The target was a putative bacterial regulatory protein, ENV51_05230, and the sequence used may be just one domain of it.

Target sequence: MSSNNQLINVGFGNIVFASRIVAIAIPNSAPMKRFKEDARESGKLIDVTHGRRTRSIIITDSGHIILSAVQPETISQRIGLEASSL

The binder was an antibody Fv, starting from: VH: QVQLQQPGAELVQPGTSVRLSCKASGYTFTSYNMHWVKQRPGQGLEWIGEINPKNGDTNYNEKFKTKATLTVDKSSSTAYMQLSSLTSEDSAVYYCTRLFDDLDGKDYWGQGTLVTVSA VL: DIQMTQSPASLSASVGETVTITCRASGNIGNDLAWYQQKQGKSPQLLVYNANNLLDGVPSRFSGSESGTQYSLKINSLQPEDFGSYYCQHDGLFRTTFGSGTKLELK

Modelled complex:
């Protein structure tokens, strides 16, 4: 049914359900800056960078945007490793 | 227009302490960590540590853990670094900086404070 | 902790030459490496982020590259304003590390 009860650390012990992730984006573009600001204004921005540099933008199926200081490759590897551990 | 304002110079005696200031303006002070960097004359850059202005949490370079103490005053948007037990090895320029974040597109540096520890 | 070994420590070159400065990380840091320029008497300025992305406004004669744990800054056709000091930098989750620096001097 779903092996995606998997929990992913997205930096500093902040946890997201892997099954709720739609996309992981790189933050270095003008559209991403606007996307972040739209999320902030609508109350859908979750900043878990702890003031460190934003390396990943995680888009969830609820429309929330999570800002993470963890590299997108690392998050992707965590999803792959956790999924394979069954 | 983000600005980080530092005093230009401090002349201090060995064995004393000094507190350096960094006044931030033009952005939401509590949203970004403040970093401190040392540069001795003719030498390279050394990262001292960082502070999260929202909650006061710090990370230090191990080399500076007993030398430097980072604090903030949220009401004045000012970061502080205290240097203790000063020696000639502490004579340097000290920068405060808000490091690059891809979403903001720029790094910001203070002009630096020259600390001179005179014998 | 990740350590950054930068070389050379100093480099003399003429206007119009092409130079390369290198940094080696003590472990895997992916593309999480930046290059800074510092002119005498000034604060450092970011040139390159994510190993090979130029900051807006940086001349295209600058380029960054990576191979394994080795990172390079290449400056094609040096201009008079390019002389100064260069630093690599890694910004990890709990620590920032600068390379030891390279002083680029006019021959």
């Amino acid at each position: 049914m779903s092996s995606n009860n998997q929990l992913i650390n997205v930096g500093f012990g902040n946890i997201v359900f892997a099954s709720r992730i739609v996309a992981i984006a790189i933050p270095n573009s003008a559209p991403m800056k606007r996307f972040k600001e739209d999320a902030r204004e609508s109350g859908k921005l979750i900043d878990v960078t702890h003031g460190r540099r934003t390396r990943s933008i995680i888009i969830t199926d609820s429309g929330h945007i999570i800002l993470s200081a963890v590299q997108p490759e690392t998050i992707s590897q965590r999803i792959g490793l956790e999924a394979s551990s069954l | 227009q983000v600005q980080l304002q530092q005093p230009g110079a401090e002349l201090v005696q060995p064995g004393t302490s000094v507190r350096l200031s960094c006044k931030a303006s033009g952005y939401t002070f509590t949203s970004y960590n403040m970093h401190w960097v040392k540069q001795r004359p003719g030498q390279g850059l050394e990262w001292i540590g960082e502070i999260n202005p929202k909650n006061g949490d710090t990370n230090y370079n191990e080399k500076f853990k007993t030398k430097a103490t980072l604090t903030v005053d949220k009401s004045s948007s000012t970061a502080y670094m205290q240097l203790s037990s000063l020696t000639s090895e502490d004579s340097a320029v000290y920068y405060c900086t808000r490091l690059f974040d891809d979403l903001d597109g720029k790094d910001y540096w203070g002009q630096g404070t020259l600390v001179t520890v005179s014998a | 902790d990740i350590q950054m070994t930068q070389s050379p420590a100093s480099l003399s070159a003429s206007v119009g030459e092409t130079v390369t400065i290198t940094c080696r990380a003590s472990g895997n840091i992916g593309n999480d490496l930046a290059w800074y320029q510092q002119k005498q008497g000034k604060s450092p300025q970011l040139l390159v982020y994510n190993a090979n992305n130029l900051l807006d406004g940086v001349p295209s004669r600058f380029s960054g590259s990576e191979s394994g744990t080795q990172y390079s800054l290449k400056i094609n056709s040096l201009q008079p304003e390019d002389f100064g000091s260069y630093y690599c930098q890694h910004d990890g989750l709990f620590r920032t590390t600068f390379g030891s620096g390279t002083k680029l001097e006019l021959k």

The site centred on a basic stretch, H50, G51, R52, R53, T54 and R55, that ran from a loop into a strand. Nearby were a helix bearing M32, K33, K36 and E37, strand residues I57 and L67, and loop residues F12, P27, N28, A69 and Q71.

Binder residues carry H: or L: for the heavy or light chain and are numbered sequentially along each, while unprefixed residues are the target's. All structures and binding changes were computed, and none was measured in the lab. Each design was compared with the parent, meaning the best design up to that point.

## Design 1: H:D107E

H:D107, in CDR-H3, had no persistent contact with the target. Lengthening it to glutamate left an equally good predicted binder, and the parent was retained. The glutamate did not engage the target either, and although H:F100 lost its packing against R53, keeping the same charge here appeared to matter little.

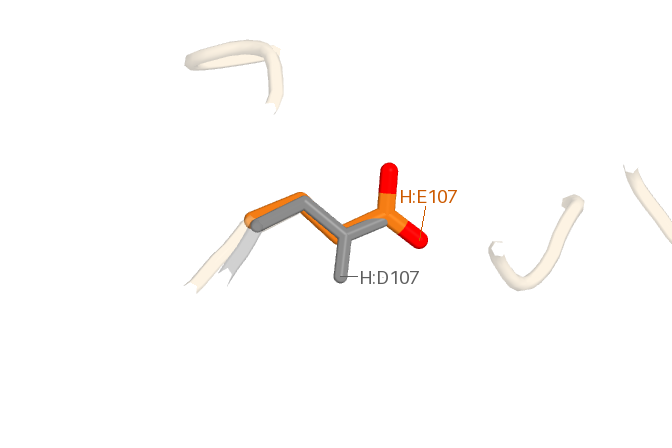
H:D107E, with no target residue near enough to draw; the close-ups show old side chains in gray, new ones in orange and target residues in blue. Here and below, any dashes link polar atoms that lie close in one sampled model; the description keeps to bonds found in a majority of the models.

## Design 2: L:Y49K/L:D91N/L:L93F

Framework residue L:Y49 grazed R53. In CDR-L3, L:D91 formed salt bridges with R52 and R55, while L:L93 lay against F12, A69 and V70. Together the mutations were predicted to be detrimental to binding and were discarded.

No reliable complex emerged. Removing an acid and adding a lysine near several arginines plausibly hurt, but the bulkier phenylalanine could also have contributed.

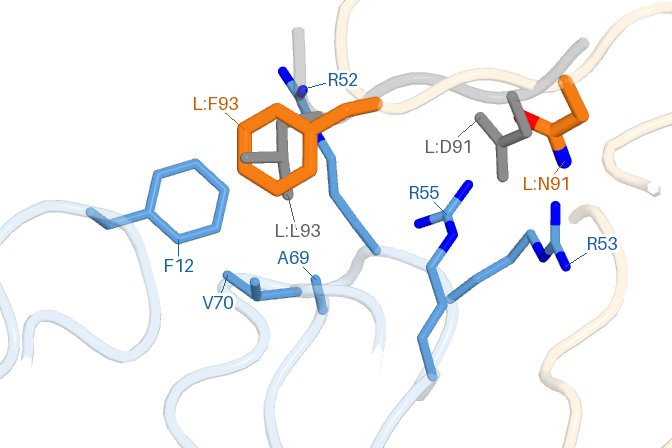
L:L93F and L:D91N with target residues F12, R52, R53, R55, A69 and V70.

## Design 3: H:D102Y/L:N31L/L:D32Q/L:R95D

H:D102 rested on P27 and paired with R53, and L:D32 formed salt bridges with R53 and R55. L:N31 and L:R95 only brushed Q71 and R52, respectively. This variant was dropped, as it was predicted to bind worse.

Its placement on the target was uncertain. Stripping carboxylates from around R53 was a likely cost, though no single mutation could be blamed.

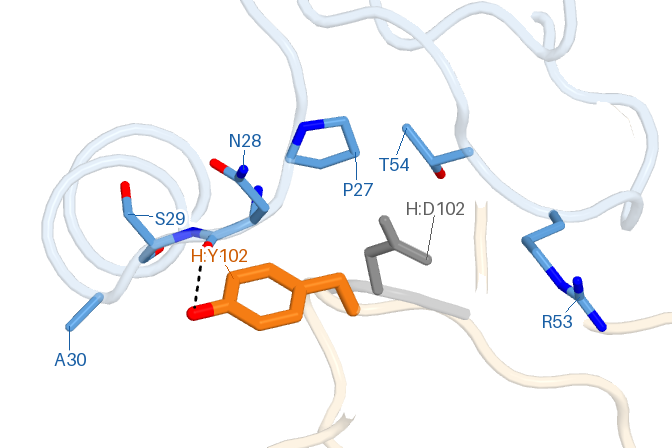
H:D102Y with target residues P27, N28, S29, A30, R53 and T54.

## Design 4: H:N33D

H:N33, in CDR-H1, hydrogen-bonded to the backbone of H50, and it lay against G51 with a backbone-to-backbone hydrogen bond. The aspartate variant was predicted to bind less avidly than the parent and was set aside.

It had no well-defined binding mode. Aspartate matches asparagine in size but cannot donate a side-chain hydrogen bond, and its charge is costly to bury. This spot against the target's backbone probably suited a neutral amide, despite the arginines nearby.

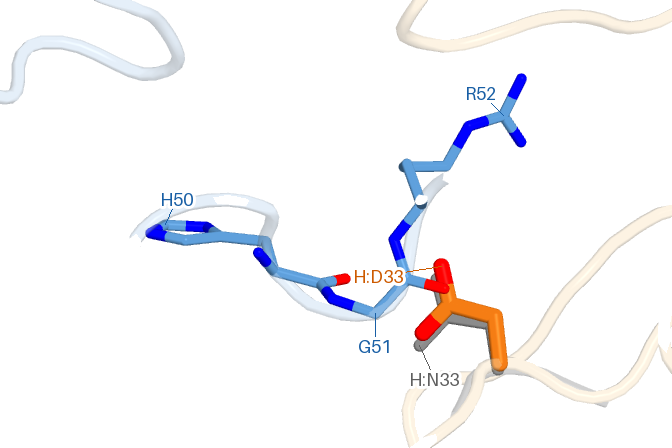
H:N33D laid onto the parent's pose, with target residues H50, G51 and R52.

## Design 5: H:N33D/H:D101P/L:F94S

Here H:N33D was joined by mutations of H:D101, which hydrogen-bonded to the backbone and side chain of T54, and L:F94, which leaned on F12. Following these changes, the binder was expected to hold the target less tightly, so the parent stayed.

The complex could not be modelled with confidence. Proline lacks the carboxylate and serine the aromatic ring, but H:N33D had already been unfavourable alone, so their costs remained unknown.

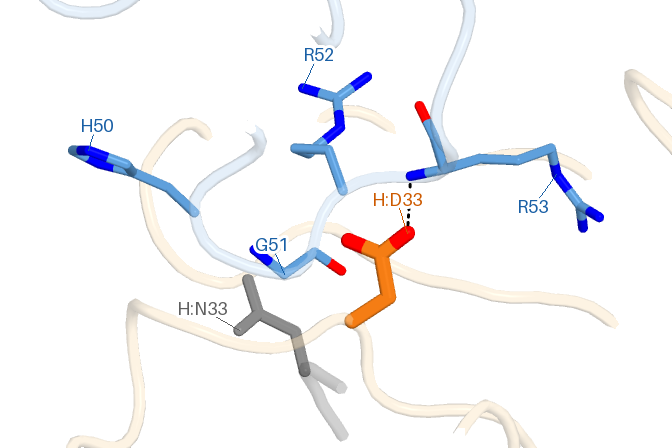
H:N33D with target residues H50, G51, R52 and R53.

## Design 6: H:H35Y

H:H35, in CDR-H1, made only glancing contact with R52. Tyrosine left the binder about as good in the prediction and was not adopted. Its contact with R52 was just as marginal, suggesting that the larger ring fitted but found nothing useful to do.

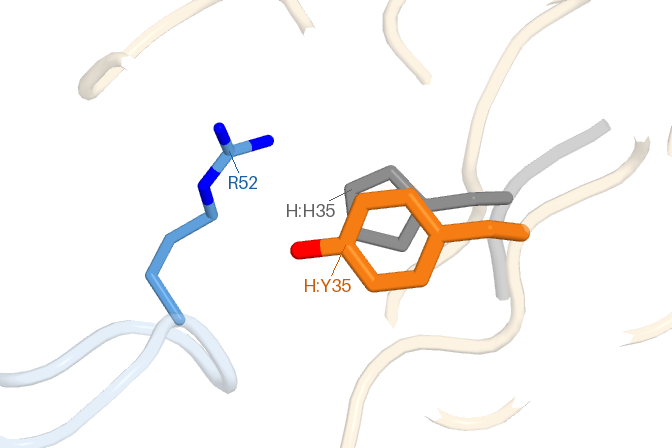
H:H35Y with target residue R52.

## Design 7: H:N33Q/H:L103E/L:N31A/L:D91Y

H:L103, in CDR-H3, nestled among P27, M32, K36, T54 and L67. The other mutated residues were H:N33 against H50 and G51, L:N31 at the edge of Q71, and L:D91 between R52 and R55. The combination was predicted to be detrimental relative to the parent and was rejected.

No dependable pose was found. Putting a carboxylate into a largely nonpolar patch was one plausible cause, as was losing the acid at L:91.

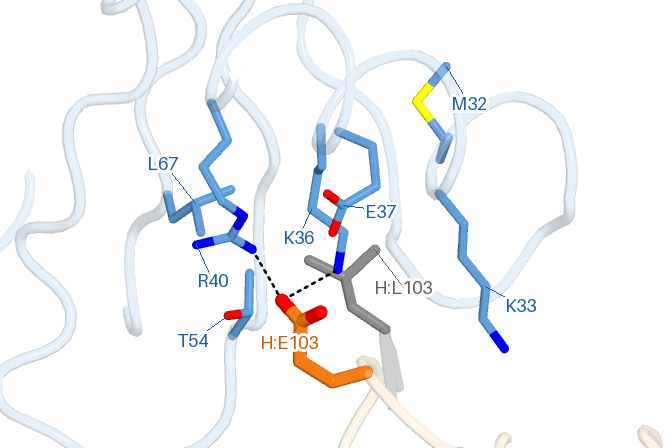
H:L103E with target residues M32, K33, K36, E37, R40, T54 and L67.

## Design 8: H:K54L

H:K54, in CDR-H2, had no lasting contact with the target. The leucine variant was dropped because it was predicted to bind worse. Its position on the target became uncertain, a result the contacts did not explain.

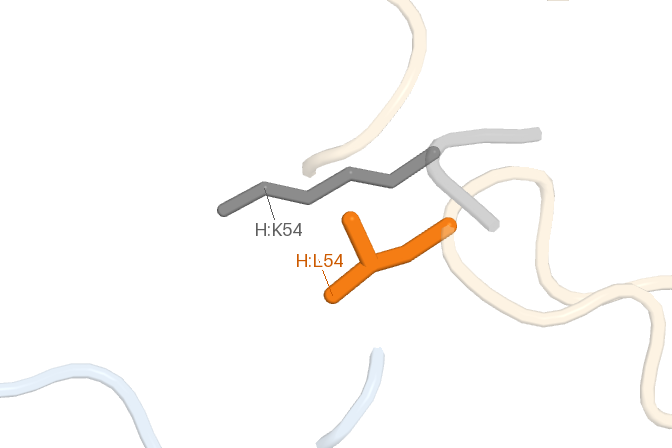
H:K54L, with no target residue close enough to be drawn.

## Design 9: H:S31T/H:N52Y/L:D91E

H:S31 and H:N52 only skimmed G51 and H50, respectively. L:D91 had its salt bridges with R52 and R55, plus a hydrogen bond from its backbone to R55. The variant was predicted to bind more avidly and became the parent.

H:Y52 now packed against H50 and G51, while H:T31 lightly touched D47 and G51. L:E91 kept the backbone bond but showed no salt bridges in this model. The tyrosine was an appealing explanation, since glycine leaves backbone exposed for a flat ring to cover, but this design did not isolate it.

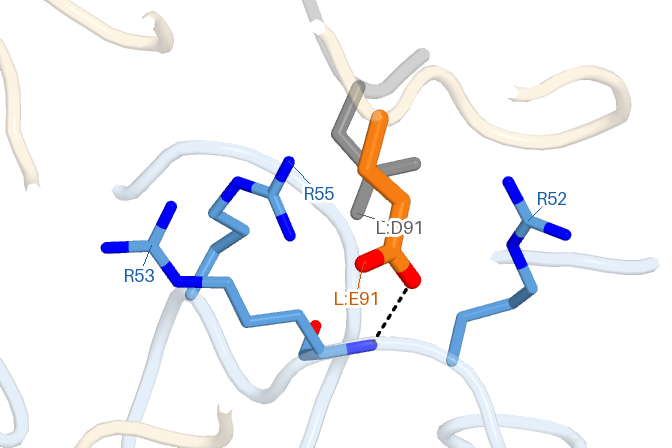
L:D91E with target residues R52, R53 and R55.

## Design 10: H:Y32L/H:Y52D/H:D102P/H:D104E

H:Y32 grazed K36 and G51, and H:Y52 covered H50 and G51. H:D102 contacted P27 and paired with R53, while H:D104 formed a salt bridge with K36. Following these mutations, the binder was expected to bind more tightly, and all four were carried forward.

H:P102 packed against P27 and R53, trading a salt bridge for a ring that may have stiffened CDR-H3. H:E104 kept the bridge to K36, although it sat near the like charge of E37. H:L32 brushed G51 and R52, and H:D52 kept only faint contact with H50 and G51. Elsewhere, the backbone of L:I29 gained a hydrogen bond to Q71. The improvement belonged to the set and did not mean every member helped.

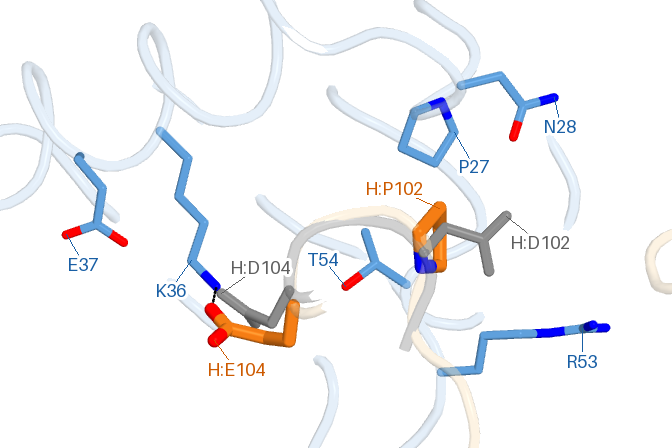
H:D102P and H:D104E with target residues P27, N28, K36, E37, R53 and T54.

## Design 11: H:L32F/L:D32S/L:Y49L

H:L32 lightly touched G51 and R52, and L:Y49 now had no regular target contact. L:D32, in CDR-L1, formed salt bridges with R53 and R55 and hydrogen-bonded to Q71. The mutations left a much weaker predicted binder, which was discarded.

No trustworthy complex was obtained. Short, neutral serine could hardly replace an aspartate serving both arginines, making L:D32S the leading suspect, though it was not tested alone.

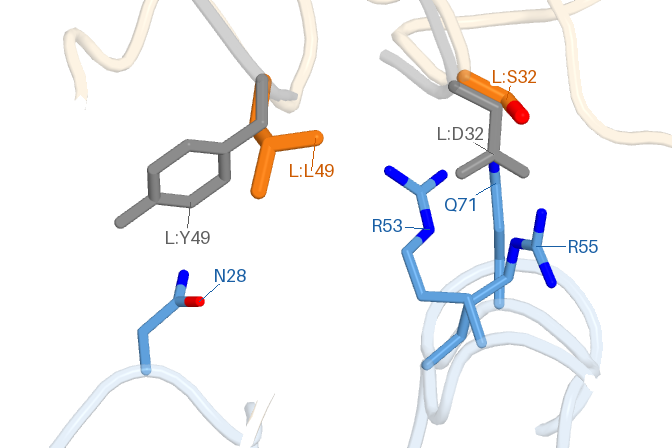
L:D32S and L:Y49L laid onto the parent's pose, with target residues N28, R53, R55 and Q71.

## Design 12: H:D101S/H:L103W/L:E91Q

H:D101 hydrogen-bonded to T54, and H:L103 filled the patch formed by P27, M32, K36, T54, I57 and L67. L:E91 bonded to the backbone of R53 and, through its own backbone, to R55. The set was predicted to be strongly detrimental to binding and was not kept.

H:S101 lost T54 and merely grazed R53. H:W103 reached K33 and hydrogen-bonded to T54 but lost M32 and L67, suggesting that it could not settle as leucine did. L:Q91 lay against R52 and kept the R55 bond but not the one to R53. The H:E104 salt bridge with K36 also disappeared, so several losses could have shared the blame.

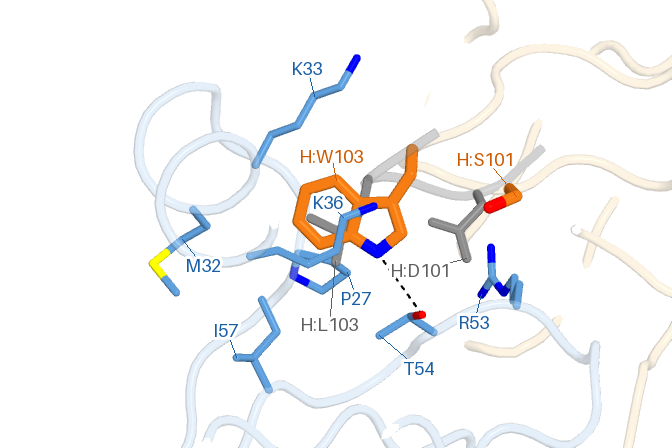
H:L103W and H:D101S with target residues P27, M32, K33, K36, R53, T54 and I57.

## Design 13: H:N33F

H:N33 still lay against G51 and hydrogen-bonded to the backbones of H50 and G51. The phenylalanine variant was predicted to bind far worse and was dropped.

The ring contacted H50, G51 and R52, and the backbone bond to G51 survived, but the bond to H50 did not. L:E91 also lost its bond to R53, and L:L93 its contact with F12. The bulk probably disturbed the fit across both chains. Taken with H:N33D, this pointed to a need for a side chain both small and neutral.

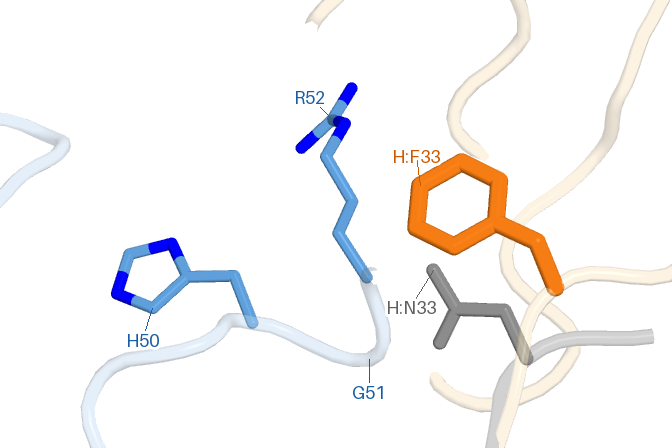
H:N33F with target residues H50, G51 and R52.

## Design 14: H:L32E

H:L32 had only marginal contact with G51 and R52. The glutamate variant was predicted to bind far less avidly, so leucine stayed. H:E32 just brushed G51 and formed no salt bridge with R52. So small a contact change did not account for the loss, which may have reflected a role in supporting the binder's own loops.

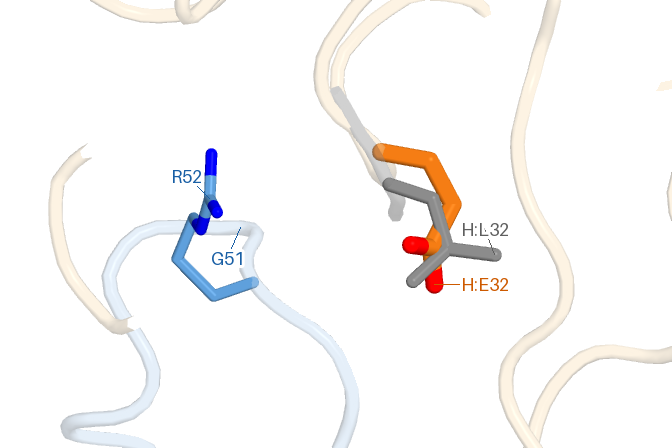
H:L32E with target residues G51 and R52.

## Design 15: H:L32F/H:D101S/H:E104F

H:L32 skimmed G51 and R52, H:D101 hydrogen-bonded to T54, and H:E104 paired with K36 close to E37. Following these mutations, the binder was expected to bind much less tightly, and the parent was retained.

The variant had no reliable docked arrangement. Any relief of repulsion from E37 was apparently outweighed, perhaps by removing the acids that held T54 and K36.

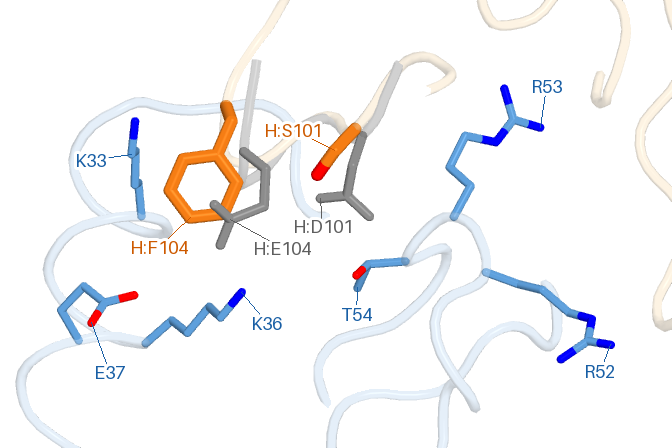
H:E104F and H:D101S laid onto the parent's pose, with target residues K33, K36, E37, R52, R53 and T54.

## Design 16: H:D101T

This design changed only H:D101, the hydrogen-bond partner of the T54 backbone and side chain. Threonine left a far weaker predicted binder and was rejected.

H:T101 rested against R53 and no longer bonded to T54. A carboxylate can accept hydrogen bonds from a backbone amide and a hydroxyl at once, which threonine apparently could not reproduce. The same reasoning fitted the earlier designs containing serine or proline here.

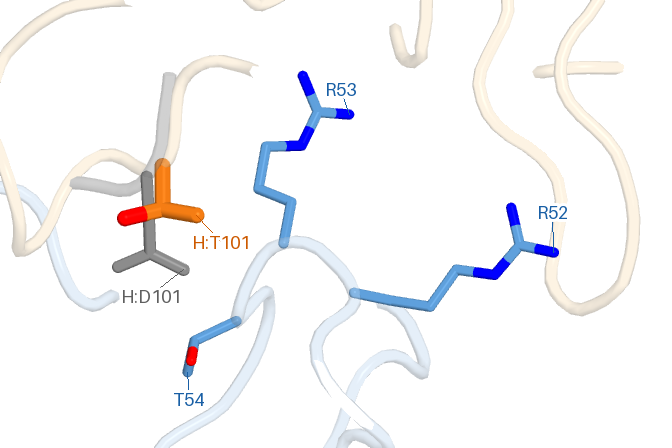
H:D101T with target residues R52, R53 and T54.

## Design 17: H:D52Y

H:D52 made only faint contact with H50 and G51. Returning it to tyrosine was predicted to be beneficial for binding, and the mutation was kept.

The ring again packed against H50 and G51, and L:N31 gained a hydrogen bond to Q71. The bonds from H:N33 to H50 and from L:I29 to Q71 were lost, so neither seemed indispensable. Aromatic cover probably suited this surface better than a short acid, and design 10 had likely improved in spite of H:Y52D.

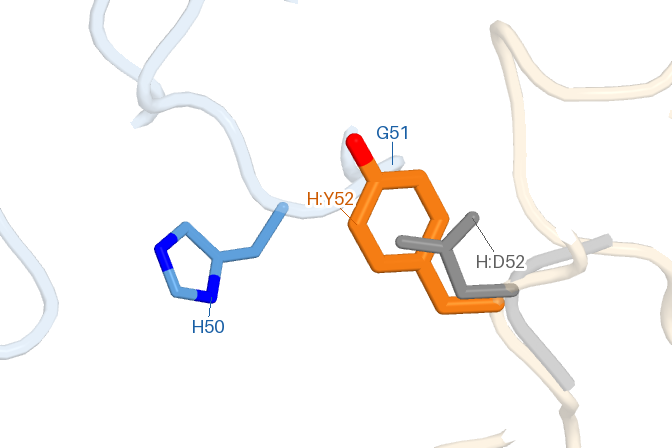
H:D52Y with target residues H50 and G51.

## What the predictions favoured

Design 17 was the best overall. It carried H:S31T/H:Y32L/H:N52Y/H:D102P/H:D104E/L:D91E, had a confidently modelled interface, and was predicted to bind far better than the starting design.

Final sequence: VH: QVQLQQPGAELVQPGTSVRLSCKASGYTFTTLNMHWVKQRPGQGLEWIGEIYPKNGDTNYNEKFKTKATLTVDKSSSTAYMQLSSLTSEDSAVYYCTRLFDPLEGKDYWGQGTLVTVSA VL: DIQMTQSPASLSASVGETVTITCRASGNIGNDLAWYQQKQGKSPQLLVYNANNLLDGVPSRFSGSESGTQYSLKINSLQPEDFGSYYCQHEGLFRTTFGSGTKLELK

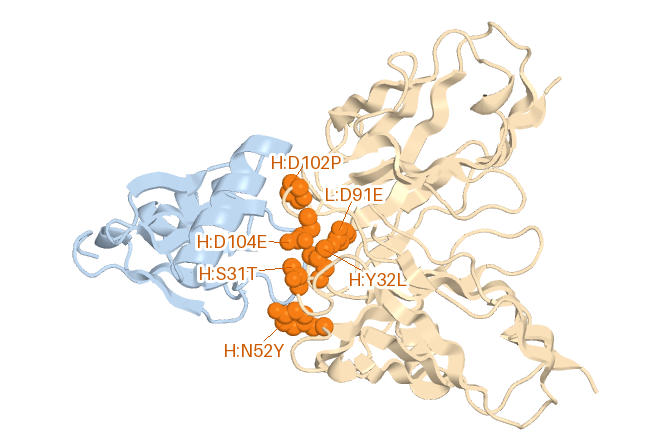
The final complex, with the target in pale blue, the binder in pale orange and side chains that differ from the start as orange spheres.

Single mutations gave the firmest guidance. The predictions favoured aspartate at H:101 for hydrogen bonding to T54, a small neutral asparagine at H:33 against G51, and tyrosine at H:52 over H50 and G51. They also preferred leucine to glutamate at H:32 and lysine to leucine at H:54, for reasons the contacts left unclear.

Other preferences rested on combined mutations and the final model. Acids at L:32 and L:91 met R53, with L:D32 also holding R55, and an acid at H:104 met K36. Leucine at H:103 filled the patch around M32, I57 and L67, proline at H:102 lay against P27 and R53, and L:L93 and L:F94 covered F12.

The changes to avoid were bulk or negative charge at H:33, loss of the H:101 carboxylate and, less certainly, neutralising the light-chain acids or putting a charged or oversized residue at H:103. Although the site was basic, the predictions favoured acids only where they had a well-placed partner, with close-fitting neutral side chains on its exposed backbone and nonpolar patches.